# Designing a minibinder for a pyridoxamine 5'-phosphate oxidase-like protein

The target is a pyridoxamine 5'-phosphate oxidase-like protein from Actinomycetospora.

Target sequence: MSAVEHAVVDQLGTAEARALLMTAEFGRLAFIDGHGPTVEPFAFALEDTAEDTAIVIAVGTGSGARAAVGQTVAFEVDEIDPVRRTGWSVVAVGTLHGAPATVTARPEPWPDPDGELVLLRLPAERLTGRRLRRETRRAGRR

Starting binder sequence: DEKEEEIKILEYARDRVKYKLKKRRAQLEENKDDKEVSARIKRVIKARERSLASIEEALKELKQ

Predicted starting complex, target first:
């Protein structure tokens, strides 16, 4: 009798995706600029209530993300272990807004904490996720 | 089973947040003489504490 390792890909429920977002400090915003689709990395903070999740990022004057206010955008967070061949990815999709003055979730700035910054808020109108894990099954002879 | 797998994911997330809290609290001690840096670290710690509470509440509900 031998063991067989194989990959399993799960779709995550909303509670699972939220919990995984809570483990991370950085993600990537995908948006459209004057040259088409683009992606920028950001540290983020979460506003999370029982019914709502929103991502807050700090954006400098040199980032095209400031001009993406009003677009439907995606924010992706992942953790991949290439040695174990496991990991997860969570994507929040929604309309990007300027953060209100009352925002309490404040990210550590990335990439330039010393420049002028504005806070942008992305409600996760859709939150999806996938997990890659490894399973060992006993391979029966017969 | 799906419920058992959901619990495992939430327990993983809880443990990851606890680990990051430990690191941030050590970082706070290292920087306590810098008011601006300390204030930033404290805000991160509060956010992680809220995350931990949220995960623990979800676990409590799943485990009845």
């Amino acid at each position: 009798m031998s063991a067989v390792e194989h990959a399993v890909v799960d779709q995550l429920g909303t509670a699972e995706a939220r919990a995984l977002l809570m483990t991370a400090e950085f993600g990537r915003l995908a948006f459209i600029d004057g040259h088409g689709p683009t992606v920028e990395p950001f540290a983020f903070a979460l506003e999370d209530t029982a019914e709502d999740t929103a991502i807050v990022i700090a954006v400098g004057t040199g980032s095209g993300a400031r001009a993406a206010v009003g677009q439907t955008v995606a924010f992706e967070v992942d953790e991949i272990d290439p040695v174990r061949r496991t990991g997860w990815s969570v994507v929040a999709v929604g309309t990007l807004h300027g953060a209100p003055a009352t925002v309490t979730a404040r990210p550590e700035p990335w990439p330039d904490p010393d420049g002028e910054l504005v806070l942008l808020r992305l409600p996760a109108e859709r939150l999806t996720g996938r997990r890659l894990r490894r399973e060992t099954r006993r391979a029966g002879r017969r | 089973d799906e419920k058992e797998e959901e619990i495992k994911i939430l327990e993983y997330a809880r443990d990851r947040v606890k680990y990051k809290l430990k690191k941030r609290r050590a970082q706070l001690e290292e920087n306590k003489d810098d008011k601006e840096v300390s204030a930033r670290i404290k805000r991160v710690i509060k956010a992680r504490e809220r995350s931990l509470a949220s995960i623990e509440e979800a676990l409590k509900e799943l485990k009845q």

Every structure and effect on binding described here is a computed prediction, plausible perhaps, but never measured.

## The binder's two helices

What happens if we change the binder's alanine 13 to glutamine on the first helix, and arginine 48 to asparagine and serine 54 to valine on the second? The start has no reliable placement on the target, so no contacts can guide us. Predicted binding is reduced. This candidate also lacks a reliable placement, and the start remains the running best.

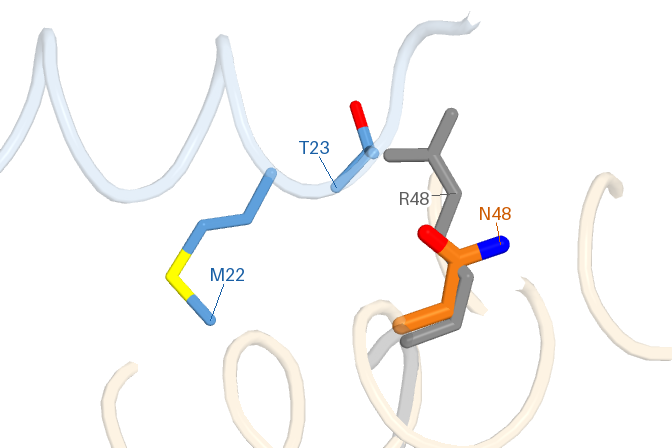
Arginine 48 to asparagine near target Met22 and Thr23, with the old binder laid onto the new pose, the old side chain gray, the new orange and the target's residues blue. Throughout, dashed lines are the polar contacts of just the one model drawn; the text goes by what most predictions agree on, which may be fewer bonds.

How about glutamate 5 to lysine, tyrosine 12 to valine and isoleucine 55 to methionine, again without known partners? Predicted binding is essentially unchanged. The docking stays uncertain, and the edits are dropped.

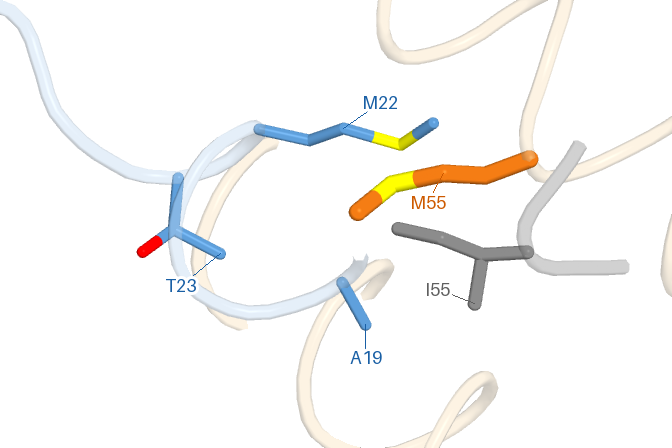
Isoleucine 55 to methionine, with target Ala19, Met22 and Thr23.

Does isoleucine 9 to serine, which makes a greasy first-helix residue small and polar, matter? Predicted affinity holds about level, and isoleucine stays. With neither version convincingly docked, this says little about the position.

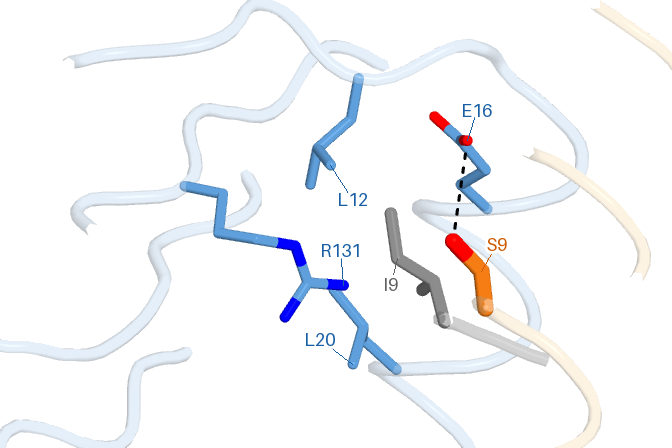
Isoleucine 9 to serine, with target Leu12, Glu16, Leu20 and Arg131.

What if the first helix sheds three charges, through glutamate 5 to isoleucine, arginine 16 to tyrosine and lysine 20 to alanine? The combination is computed to be unfavorable and is discarded. There are still no trustworthy contacts to explain why.

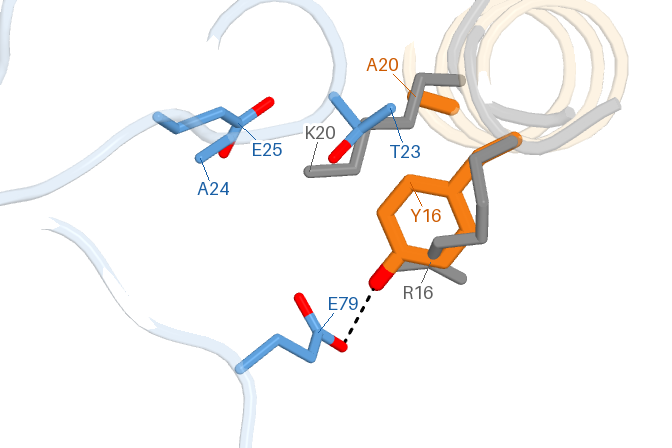
Arginine 16 to tyrosine and lysine 20 to alanine, with target Thr23, Ala24, Glu25 and Glu79.

## Along the target helix from Ala15 to Thr23

What comes of leucine 10 to histidine, at another first-helix position with no established partner? Predicted affinity increases greatly, and this candidate becomes the running best. The binder now has a definite placement, with its His10 resting on target Ala15 and Ala19. These small alanines plausibly leave room for a flat ring whose polar edge can still face water.

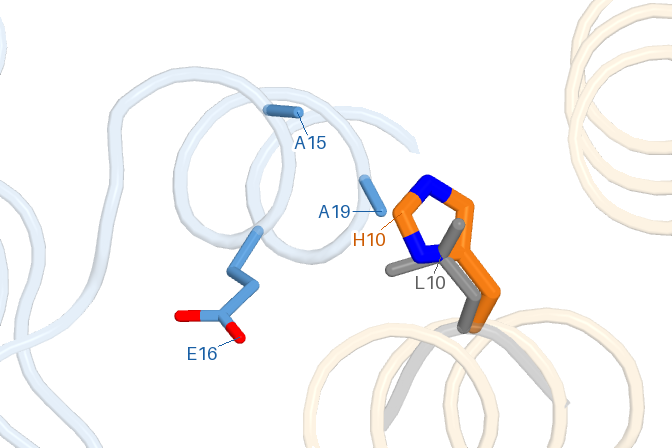
Leucine 10 to histidine, with target Ala15, Glu16 and Ala19.

Now what about histidine 10 to phenylalanine, glutamine 27 to lysine and serine 54 to asparagine? Binder His10 covers the two alanines, Gln27 has no lasting partner, and Ser54 lies against target Met22. The modelled interaction gets much weaker, so the running best stands. Phe10 meets both alanines and target Glu16, Asn54 only grazes Met22, and target Glu108 switches its salt bridge from binder Arg43 to Arg24. Losing histidine's polarity may hurt, but no single edit can be blamed.

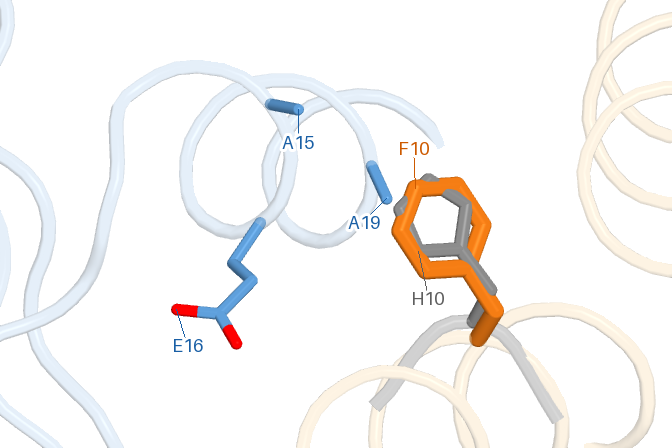
Histidine 10 to phenylalanine, with target Ala15, Glu16 and Ala19.

Binder Lys20 hydrogen-bonds to the backbone of target Thr23, so what does lysine 20 to aspartate do? It is predicted to weaken binding, and lysine is retained. Asp20 finds no consistent partner, probably because it is short and cannot donate a hydrogen bond to a backbone carbonyl.

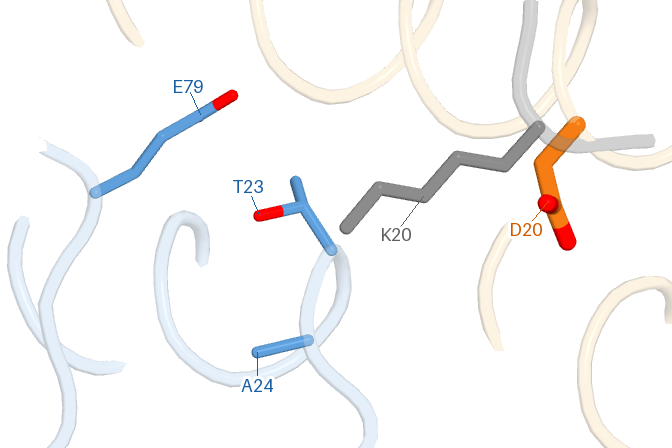
Lysine 20 to aspartate, with target Thr23, Ala24 and Glu79.

## The charged flanks at target Arg131 and Glu108

How do glutamate 5 to aspartate, arginine 24 to lysine and arginine 43 to asparagine fare together? The old residues form salt bridges with target Arg131, Glu25 and Glu108, respectively. Predicted binding is about the same, and none is kept. Asp5 still pairs with Arg131 but sits near the like charge of target Asp10, while Lys24 takes over Glu108 as Asn43 lets go. Gains and losses may cancel.

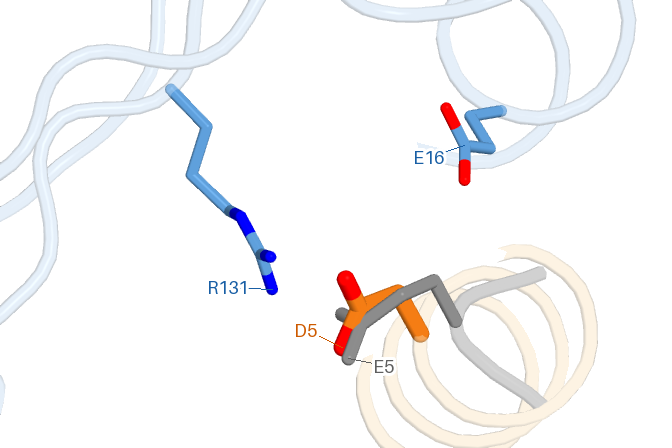
Glutamate 5 to aspartate, with target Glu16 and Arg131.

What if the only edit is arginine 43 to tyrosine, replacing the second helix's partner for target Glu108? Predicted affinity decreases, and arginine stays. Tyr43 leans on target Arg106 and hydrogen-bonds to its backbone, but the salt bridge is gone. A largely nonpolar ring may suit these charged surroundings poorly.

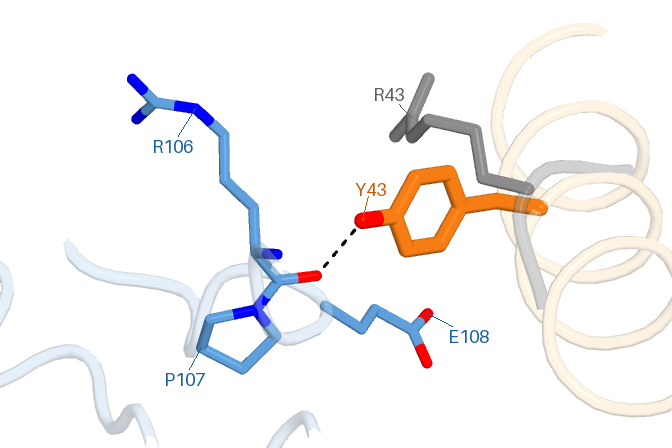
Arginine 43 to tyrosine, with target Arg106, Pro107 and Glu108.

And glutamate 5 to arginine, reversing a charge that pairs with target Arg131? This is predicted to strengthen binding and joins His10 in the running best. Arg5 lies along target Asp10 and Leu12, hydrogen-bonds to the Gln11 backbone and forms a salt bridge with Glu16. Binder Ile9 also gains contact with target Leu12 and Arg131, and binder Tyr12 hydrogen-bonds to target Glu79. A long, positive side chain seems to suit this acidic corner and help seat the helix.

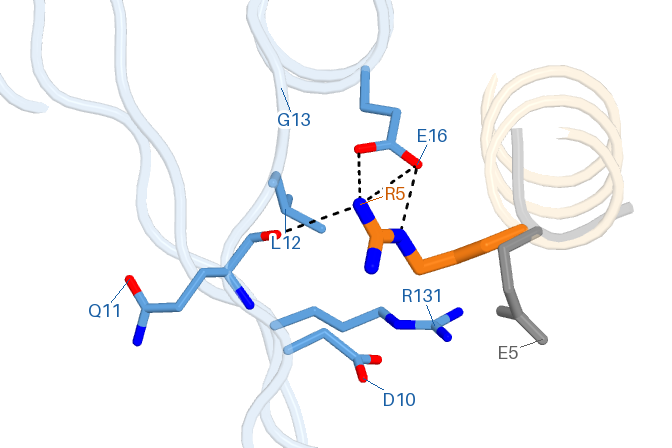
Glutamate 5 to arginine, with target Asp10, Gln11, Leu12, Glu16 and Arg131.

## Target Met22 and the neighboring loops

Binder Ser51 sits against target Met22; what follows from serine 51 to tyrosine? Predicted binding is effectively unchanged, so serine remains. Tyr51 keeps Met22, reaches target Leu46 and hydrogen-bonds to its backbone. The contacts do not explain why this extra reach brings no gain.

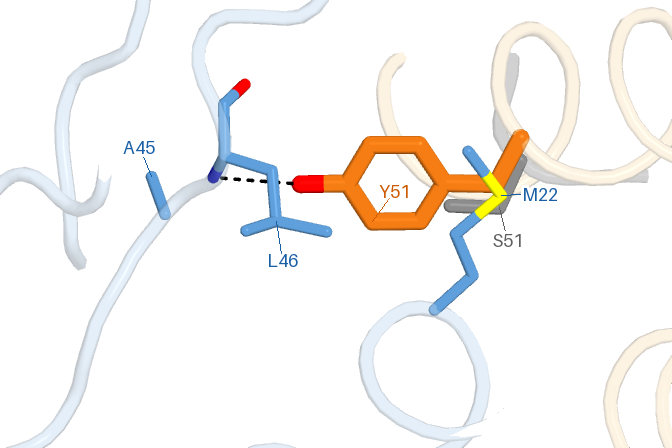
Serine 51 to tyrosine, with target Met22, Ala45 and Leu46.

What would you expect of valine 44 to arginine, where the valine just brushes target Glu25 and Glu108? The edit is computed to be roughly neutral and is left behind. Arg44 also only skims the two glutamates, so a nearby opposite charge does not guarantee a salt bridge.

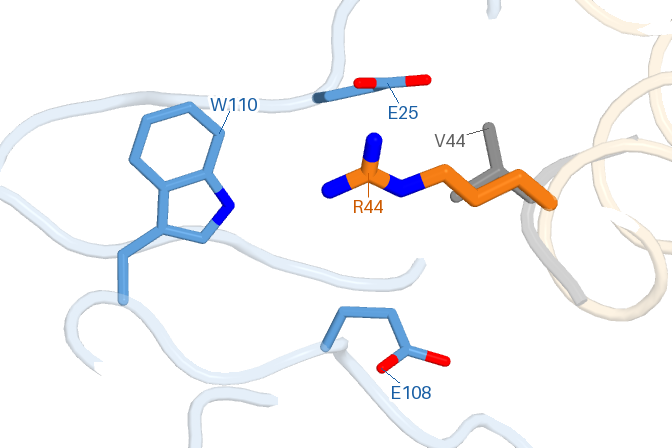
Valine 44 to arginine, with target Glu25, Glu108 and Trp110.

Returning to the salt bridge with target Glu108, how does arginine 43 to leucine do? The modelled interaction gets weaker, and the edit is dropped. Leu43 makes no stable contact, presumably leaving a greasy side chain exposed.

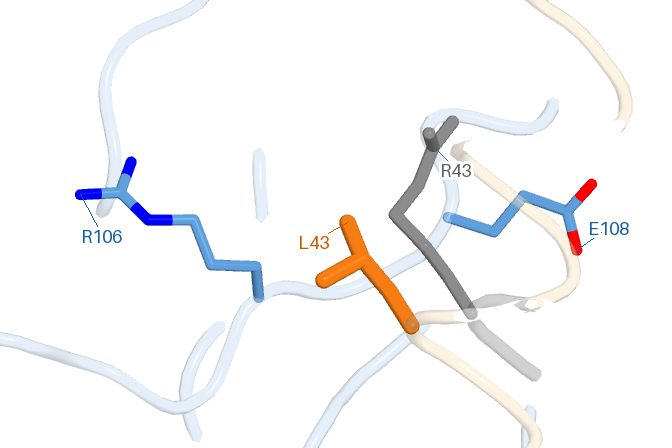
Arginine 43 to leucine, with target Arg106 and Glu108.

What of arginine 5 to asparagine, arginine 48 to histidine and isoleucine 55 to phenylalanine? Binder Arg5 engages target Asp10, Gln11, Leu12 and Glu16; Arg48 holds target Glu25 and the Ala24 backbone; Ile55 touches target Met22. Predicted affinity decreases sharply, and all three are discarded. Asn5 hardly reaches Glu16, His48 hydrogen-bonds to Glu25, and Phe55 spreads across target Ala19, Met22 and Thr23. Binder His10 also loses target Ala15. Shortening residue 5 is a likely contributor, though the edits are not separated.

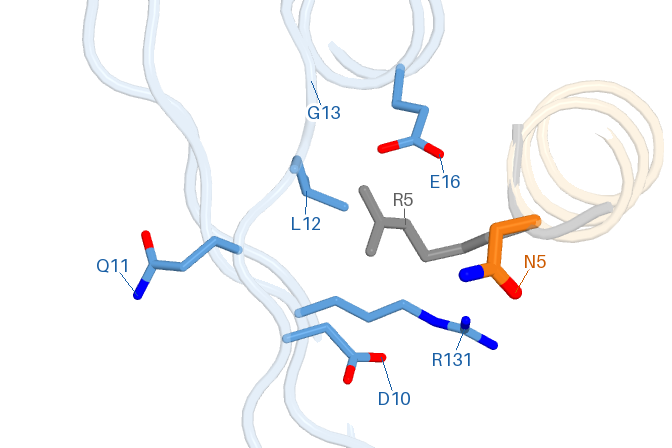
Arginine 5 to asparagine, with target Asp10, Gln11, Leu12 and Glu16.

Binder Arg40 rests against target Glu108, so what does arginine 40 to alanine bring? Predicted binding is greatly reduced, and the running best keeps its arginine. Ala40 makes only glancing contact with target Pro109, and the distant binder Tyr12 loses its packing against target Trp88. Alanine may offer this loop too little, letting the whole binder shift.

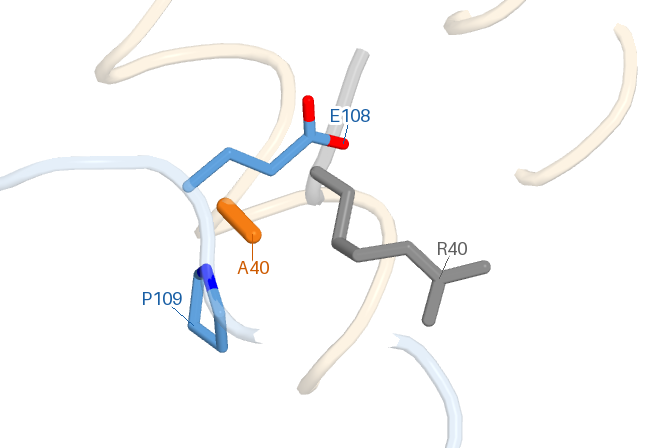
Arginine 40 to alanine, with target Glu108 and Pro109.

What happens with arginine 43 to glutamate, which gives the partner of target Glu108 a negative charge? Predicted affinity hardly moves, and the edit is not adopted. Glu43 has no regular partner, while binder Arg24 picks up Glu108. Since asparagine was also tolerated within a group, and tyrosine and leucine were not, polarity may matter more here than this particular salt bridge.

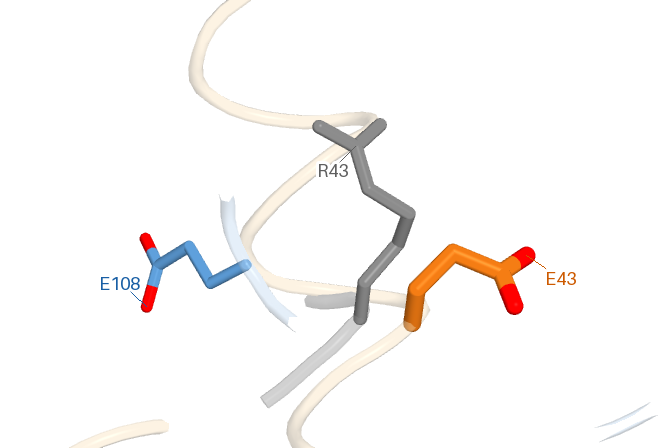
Arginine 43 to glutamate, with target Glu108.

How does a candidate with arginine 40 to aspartate, serine 51 to tyrosine and serine 54 to isoleucine fare? The arginine touches target Glu108, and both serines touch target Met22. Predicted binding is improved, and all three enter the running best. Asp40 settles on target Pro109, Tyr51 again spans Met22 and Leu46, and Ile54 offers Met22 a hydrophobic surface. Binder Arg50 gains a salt bridge with target Asp48, and binder Arg24 replaces Arg43 at Glu108. Tyr51 alone was neutral, so the gain probably needs the other edits or their combination.

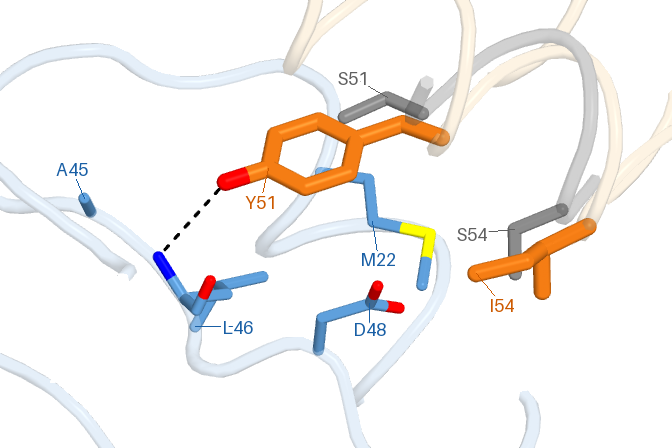
Serine 51 to tyrosine and serine 54 to isoleucine, with target Met22, Ala45, Leu46 and Asp48.

## The patch at target Leu12 and Leu20

Binder Ile9 now nestles among target Leu12, Glu16, Leu20 and Arg131; what does isoleucine 9 to proline do? It is computed to be strongly unfavorable and is rejected. Pro9 retains only Glu16, and binder Arg5 loses its salt bridge and packing. Proline likely both vacates the patch and distorts the helix. Serine was presumably harmless earlier because there was no settled interface to disturb.

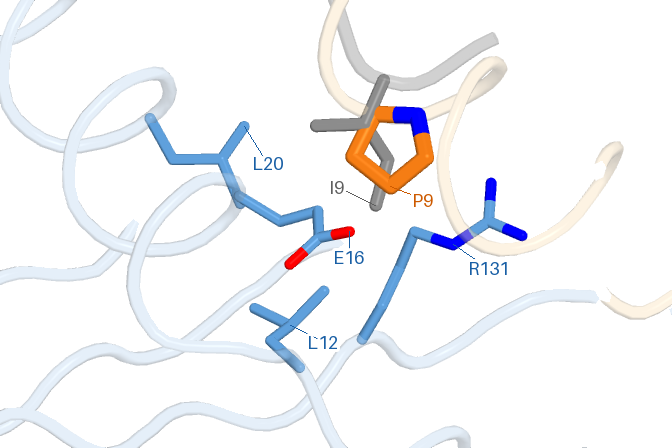
Isoleucine 9 to proline, with target Leu12, Glu16, Leu20 and Arg131.

## The whole interface

The best design carries Arg5, His10, Asp40, Tyr51 and Ile54. Its interface is confidently modelled, and its predicted binding is far better than the start's.

Final sequence: DEKEREIKIHEYARDRVKYKLKKRRAQLEENKDDKEVSADIKRVIKARERYLAIIEEALKELKQ

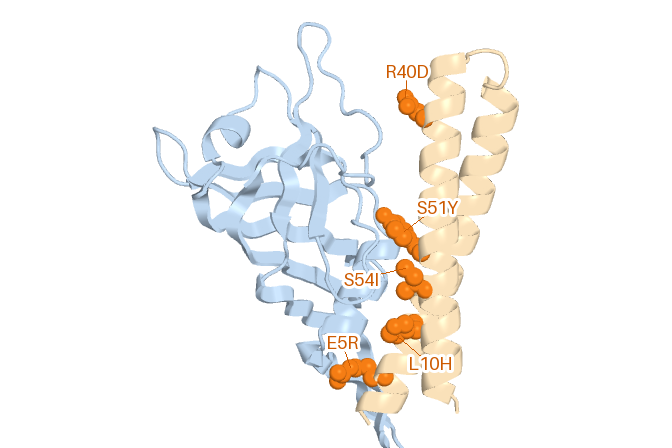
The final complex, with the target pale blue, the binder pale orange and the side chains that differ from the start as orange spheres.

So what does this target want? On the binder's first helix, the predictions favor histidine at 10 over target Ala15 and Ala19, arginine at 5 beside target Glu16, a helix-compatible hydrophobic residue at 9 against target Leu12 and Leu20, and a long hydrogen-bond donor at 20 for the target's Thr23 backbone. Binder Tyr12 and Arg16 engage target Glu79, though neither is tested alone.

On the second helix, they favor Tyr51 and Ile54 joining Ile55 around target Met22, together with a residue at 40 that holds the target's Glu108–Pro109 loop, as arginine or aspartate can. Binder arginines at 24 and 50 pair with the target's surrounding acidic residues, while position 43 appears mainly to need polarity.

The predictions argue against proline at 9, aspartate at 20, alanine at 40, and leucine or tyrosine at 43.